# Nanobody variants against an RsaL-like HTH domain-containing protein

The target is an RsaL-like HTH domain-containing protein from Betaproteobacteria.

Target sequence: MKLKIYTGAEVRELRRKLHLNQSEFWAPFQTTQSGGSRYESGREIPDPVQVLLNIAFGTDAKAAAIFDELRAFGNPKNKAKAAQGEAK

Starting nanobody, numbered sequentially along the chain: EVQLVESGGGVVQPGGSLRLSCAASGFTLSDNDAYWYRQAAGIERELIASIRSDGKTNYADSVKGRFTISRDNSENTMYLQMNSLRAEDTGLYYCVKYENEGKFLLVGNRVWGQGTLVTVSS

This is the structural model for those sequences.
Amino acid sequence: MKLKIYTGAEVRELRRKLHLNQSEFWAPFQTTQSGGSRYESGREIPDPVQVLLNIAFGTDAKAAAIFDELRAFGNPKNKAKAAQGEAK
Amino acid sequence: EVQLVESGGGVVQPGGSLRLSCAASGFTLSDNDAYWYRQAAGIERELIASIRSDGKTNYADSVKGRFTISRDNSENTMYLQMNSLRAEDTGLYYCVKYENEGKFLLVGNRVWGQGTLVTVSS
Repeated sequence: MKLKIYTGAEVRELRRKLHLNQSEFWAPFQTTQSGGSRYESGREIPDPVQVLLNIAFGTDAKAAAIFDELRAFGNPKNKAKAAQGEAK
Repeated sequence: EVQLVESGGGVVQPGGSLRLSCAASGFTLSDNDAYWYRQAAGIERELIASIRSDGKTNYADSVKGRFTISRDNSENTMYLQMNSLRAEDTGLYYCVKYENEGKFLLVGNRVWGQGTLVTVSS
């Protein structure tokens, strides 16, 4: 499964389409207004925020796959479930 | 082995132009999203340009309208055309591909080149 690396320009467009200001948009990502402004301008977005952006704006299938992988990492019992859910 | 090699950096006067190259090996560049980053001393690393596998491009505010990212699929090479260069464009420029095969991305699956230095000075 491939994670998308969101650019600041792309995130700015997502925010504008949702009609949110920077404080509103970035709060779910645990990012201050000033931090979000810098990301939108080109500052590198950290990997944890990139994972959250993929959950928030990715497909339902991608969001579920990320969740299942993290759960399997933290709980080996869930690893078997994640493998079954991804089997083709 | 997946590798990226940047070239084309150098010293240029303000207002000048440079074309950076990123030669990719071990993977097909056009099947991947690819990125240009830069970092100057004392400044946070900046993602300045990207090209998606479908060809869509994006740019940071600081370079929009001056820099153009492109790709030559027959040579498996990505380029960054930098025009109207300014002193603040001075820095080390990297091409980056994200390695997503197998495991979860949280452990830093980036493949970086060594960087090519761009110096803009009068």

All structures and effects on binding described here are computed rather than measured, and may be mistaken.

## The CDR3 and CDR1 loops

The starting nanobody serves as the template, and the first change falls in its CDR3. Here R110M sharply lowers predicted binding. Arg110 forms salt bridges with the target's Glu44, in a loop, and Asp47, in a helix. With methionine, the binder can no longer be placed reliably on the target. Methionine is long and flexible but uncharged, which suggests that length alone does not satisfy this acidic patch.

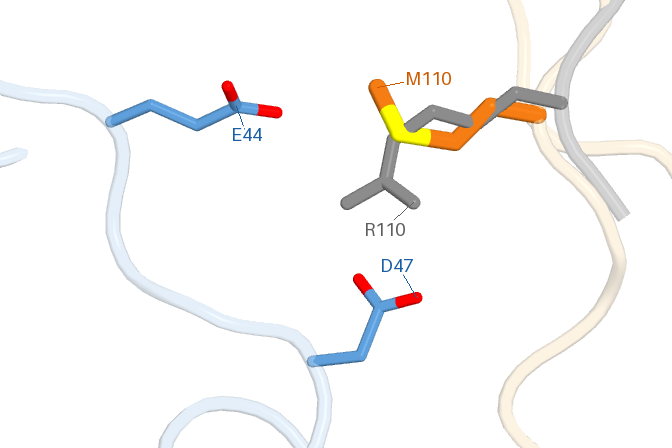
R110M laid onto the template's pose, with the old side chain in gray, the new one in orange and target Glu44 and Asp47 in blue. The close-ups each come from a single predicted structure, whose polar contacts are dashed; the text counts only contacts that most of the models share.

Following F104G, also in CDR3, modelled binding is about the same. Phe104 rests against the target's helical residues Ile66 and Glu69, whereas glycine only grazes Glu69. Removing the whole ring has little effect, so this packing seems to contribute little. The template keeps its phenylalanine.

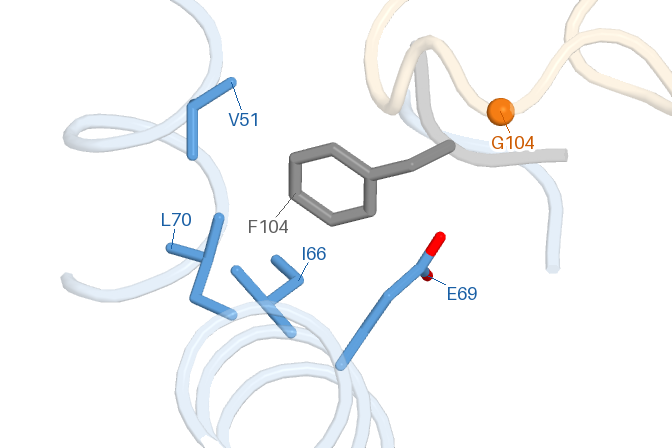
F104G beside target Val51, Ile66, Glu69 and Leu70.

When F104Y and R110Q are introduced into the template together, binding is predicted to be greatly weakened. No dependable complex emerges, so the new contacts are unknown. Tyrosine adds a hydroxyl to the ring, while glutamine can form hydrogen bonds but cannot replace arginine's salt bridges. The lost charge is the likelier cause, although this mutant does not separate the changes.

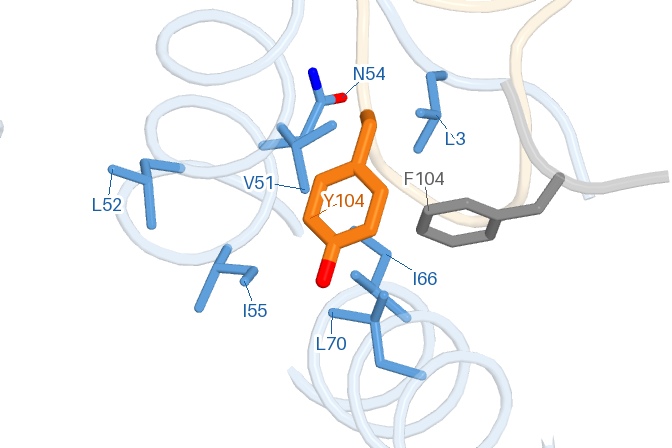
F104Y laid onto the template's pose, among target residues including Leu3, Val51, Ile66 and Leu70.

In CDR1, D31S keeps computed binding steady. Asp31 only brushes the target's Lys2, and serine makes no lasting contact. Aspartate could in principle pair with lysine, but so glancing an encounter apparently adds little. The change is not retained.

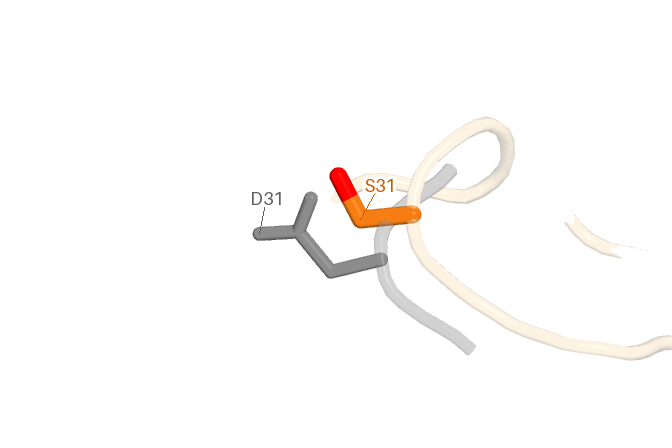
D31S, with no target residue near enough to be drawn.

Following R110Y in CDR3, predicted binding is much reduced, and the mutant has no well-defined position on the target. Tyrosine offers a ring and a hydroxyl but no positive charge, and these probably cannot make up for the salt bridges to target Glu44 and Asp47.

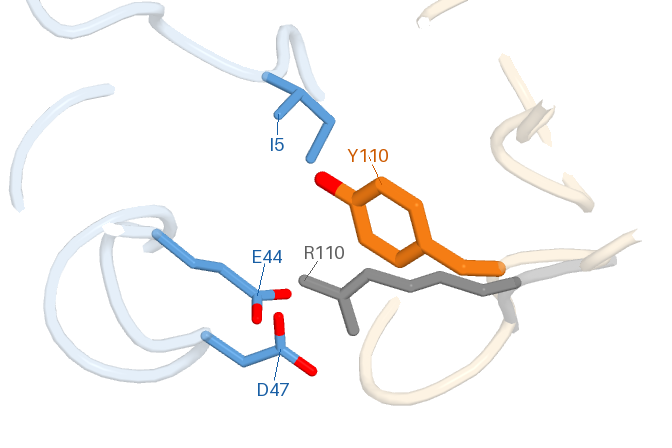
R110Y laid onto the template's pose, near target Ile5, Glu44 and Asp47.

## CDR2 and its surroundings

When N58G is introduced into the template, still the starting sequence, expected binding is left essentially unchanged. Asn58 in CDR2 lies against target Thr7, Ala9 and Glu10 and hydrogen-bonds to Glu10. Glycine gives up these contacts, while the binder's Asn100 gains packing against target Leu3. Either the asparagine at position 58 matters little or the new contact offsets its loss.

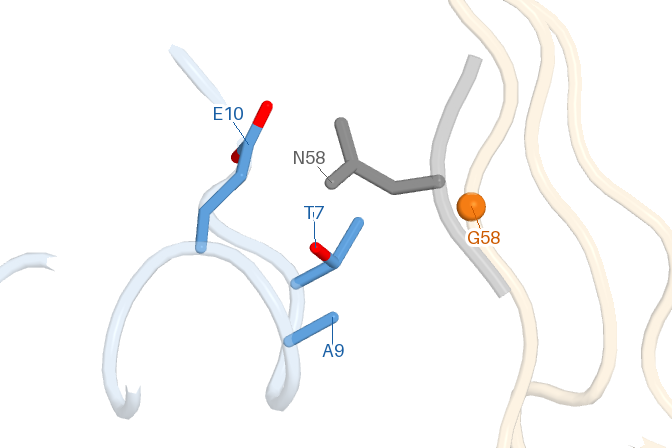
N58G opposite target Thr7, Ala9 and Glu10.

The next mutant pairs two CDR2 changes. Here R52N with N58V lowers predicted binding. Although Arg52 lies against the like-charged target Lys4, it hydrogen-bonds to the backbone of target Ile5 and forms a salt bridge with Glu10. The mutant's placement is uncertain. A short, neutral asparagine may fail to replace those bonds, but valine also removes a polar group at position 58, so neither change can be singled out.

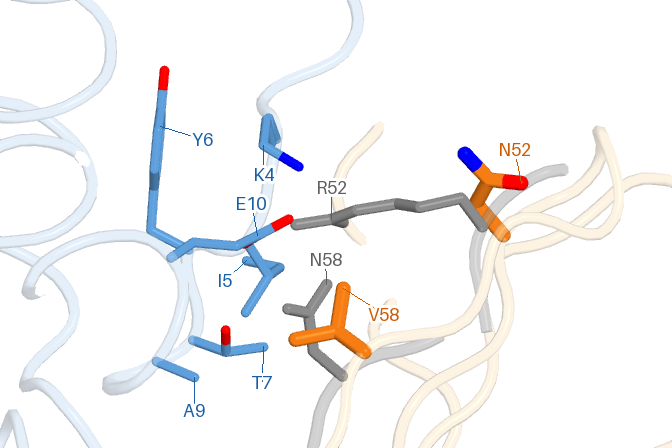
N58V and R52N with target Lys4 through Thr7, Ala9 and Glu10.

Following Y59N in CDR2, modelled binding is reduced. Both residues merely skim target Ala9, so the local contacts do not explain the result. Elsewhere, the binder's Glu44 loses its packing against target Arg43, and its Asn58 and Asp61 lose hydrogen bonds to target Glu10 and Ser41, respectively. Binder Leu105 gains contact with target Ile66 and Leu70, and binder Val107 with target Ile5. Tyr59 may act indirectly, by supporting the nanobody's own structure.

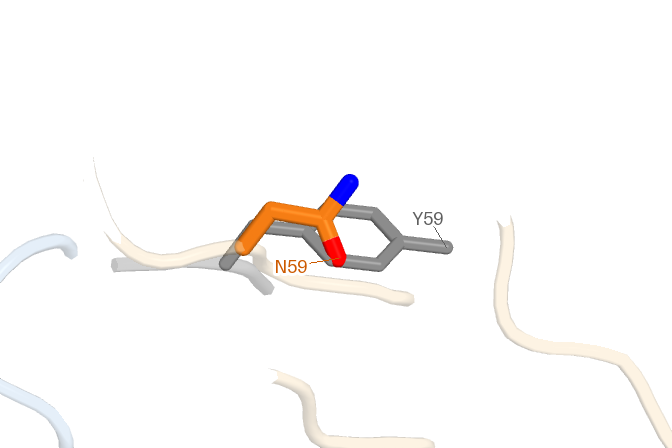
Y59N, with no target residue within drawing distance.

When R52K and F104W are made in the template, binding is predicted to weaken, and the complex is too uncertain for its contacts to be read. Lysine keeps the positive charge but lacks the broad guanidinium group that may let Arg52 engage target Ile5 and Glu10 at once. Tryptophan adds bulk where Phe104 meets target Ile66 and Glu69. Either change could be responsible.

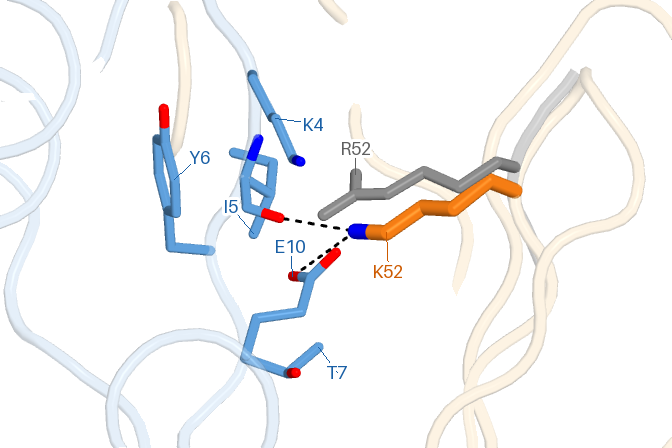
R52K near target Lys4 through Thr7 and Glu10.

Made alone, R52W greatly lowers computed binding and leaves no credible arrangement of the two proteins. This mutant isolates position 52. A rigid, neutral indole cannot form the salt bridge with target Glu10, and it may also crowd the target loop around Lys4 and Ile5.

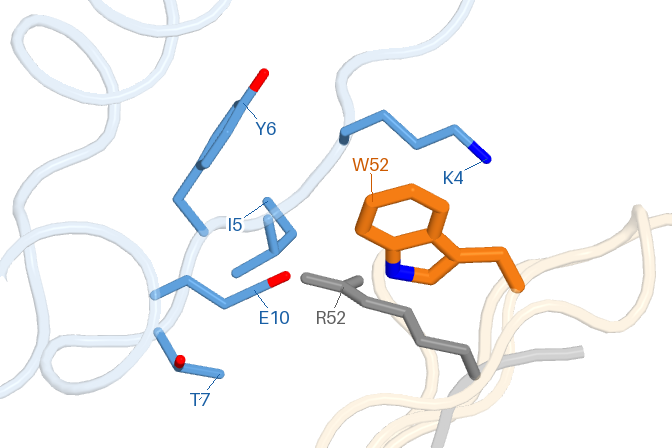
R52W near target Lys4 through Thr7 and Glu10.

Following Y35F in CDR1 and N58H in CDR2, predicted binding is essentially unaltered. Phe35 lacks the hydroxyl that bonded to the backbone of target Ile5, but packs against Ile5 and Thr7. His58 meets target Ala9 and Glu10 without the former hydrogen bond. Meanwhile, binder Leu105 gains contact with target Met1, Ile66 and Glu69, while binder Asp61 loses its backbone bond to target Ser41 and binder Asn100 its packing against target Lys2. Gains and losses appear to balance, and the template stays.

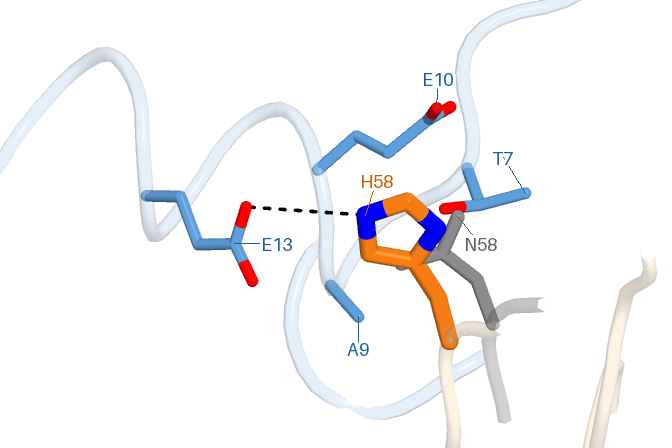
N58H beside target Thr7, Ala9, Glu10 and Glu13.

When S50Y is introduced into the template's CDR2, modelled binding is severely weakened. Ser50 makes only faint contact with target Thr7, and the tyrosine mutant cannot be positioned with confidence. A large ring probably does not fit here. A residue with little contact can still matter by being small.

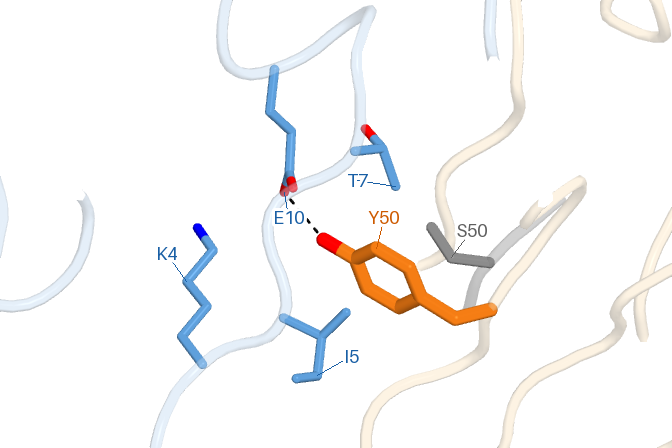
S50Y with target Lys4, Ile5, Thr7 and Glu10.

## Along CDR3

Here L105S greatly raises predicted binding. Leu105 scarcely reaches target Leu3, and serine has no stable contact, so direct interactions do not account for the gain. Elsewhere, binder Tyr98 now packs against target Leu3 and hydrogen-bonds to its backbone, and binder Arg110 packs against target Ile5. Binder Arg52 loses its packing with target Lys4, and binder Asn58 its packing and hydrogen bond with target Glu10. Replacing a little-used hydrophobic side chain with a small polar one may let CDR3 settle differently. This mutant becomes the template.

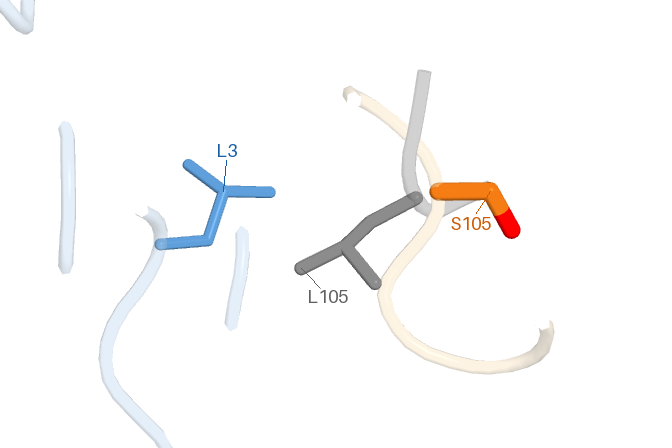
L105S beside target Leu3.

Following E101S and G108L, computed binding is further enhanced. Neither glutamate nor serine at position 101 holds a contact with the target. Gly108 has none either, but Leu108 packs against target Leu3, Ile5 and Asp47, bringing a nonpolar side chain to a partly hydrophobic surface. That is a plausible source of the gain, though neither change is tested alone.

The rest of the loop adjusts as well. Binder Asn100 hydrogen-bonds to the backbone of target Met1, the backbone of binder Ser105 bonds to target Glu69, and binder Phe104 trades contact with target Met1 for Phe73. Binder Tyr98 lets go of target Leu3. Both changes join L105S in the template.

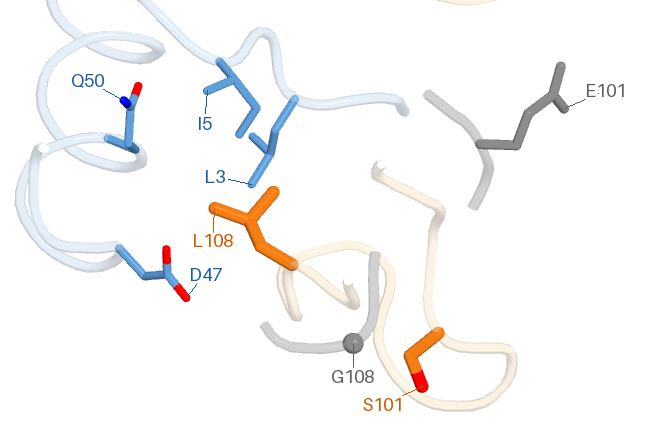
G108L and E101S, with the previous binder laid onto the new pose, near target Leu3, Ile5, Asp47 and Gln50.

When Y98W and R110H are introduced into this template, binding is expected to be far weaker. Trp98 lies against target Ile5, as Tyr98 does. His110, shorter than arginine and mostly neutral, loses the salt bridges to target Glu44 and Asp47 and only just reaches Asp47. The contacts point to position 110, but a cost from the larger tryptophan cannot be excluded.

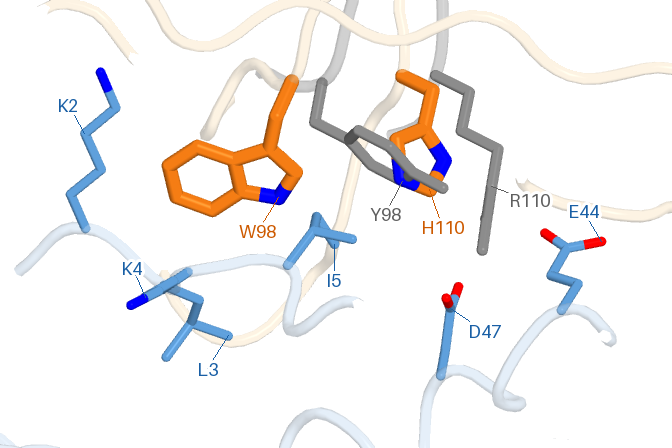
Y98W and R110H with target Lys2 through Ile5, Glu44 and Asp47.

On the same template, R110Y lowers predicted binding, though less steeply than in the starting nanobody. Tyr110 packs against target Asp47 and hydrogen-bonds to it, but the salt bridges to Glu44 and Asp47 are gone. The altered CDR3 may help hold the complex together, yet a neutral hydrogen bond still seems a poor substitute for charge pairing. Arg110 is kept.

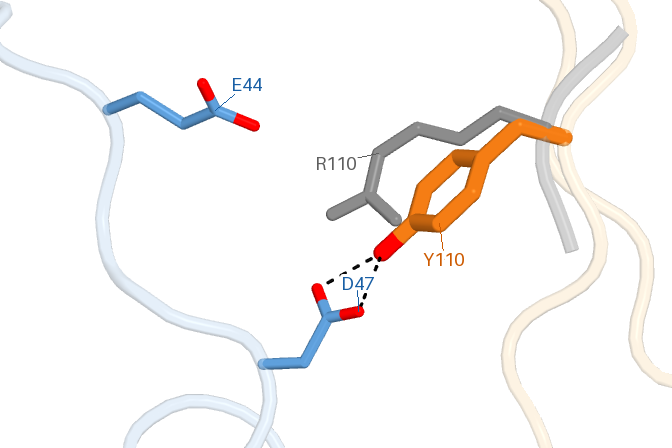
R110Y facing target Glu44 and Asp47.

## The interface as a whole

The best design carries E101S, L105S and G108L. It is predicted to bind far better than the starting nanobody, and its interface is modelled with moderate confidence.

Final sequence: EVQLVESGGGVVQPGGSLRLSCAASGFTLSDNDAYWYRQAAGIERELIASIRSDGKTNYADSVKGRFTISRDNSENTMYLQMNSLRAEDTGLYYCVKYENSGKFSLVLNRVWGQGTLVTVSS

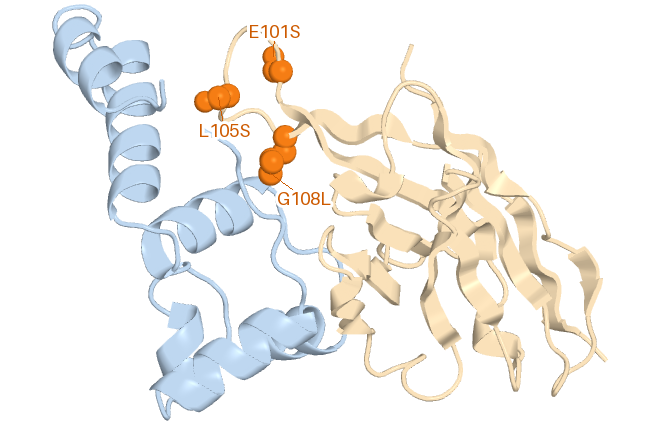
The final complex, with the target in pale blue, the binder in pale orange and the side chains changed by E101S, L105S and G108L as orange spheres.

The predictions favor arginine at binder position 110, facing target Glu44 and Asp47, and at position 52, facing target Glu10 and the Ile5 backbone. In CDR3 they favor a small, polar serine at 105 and, tested together with Ser101, a hydrophobic leucine at 108 against target Leu3 and Ile5. Binder Tyr35 and Tyr98 also cover target Ile5, while binder Leu106 lies between the target's N-terminus and its helical Ile66, Glu69 and Leu70.

The modelled interface also draws on the framework, which no mutant tests. Binder Glu44, Arg45 and Asp61 form salt bridges with target Arg43, Glu44 and Arg12, respectively, and binder Arg45 and Leu47 add backbone hydrogen bonds to the target loop.

Binder positions 31, 58 and 104 each tolerate a smaller side chain, and position 35 accepts phenylalanine alongside His58. The predictions argue against replacing either key arginine, placing a bulky ring at position 50, or exchanging the aromatic Tyr59 for asparagine.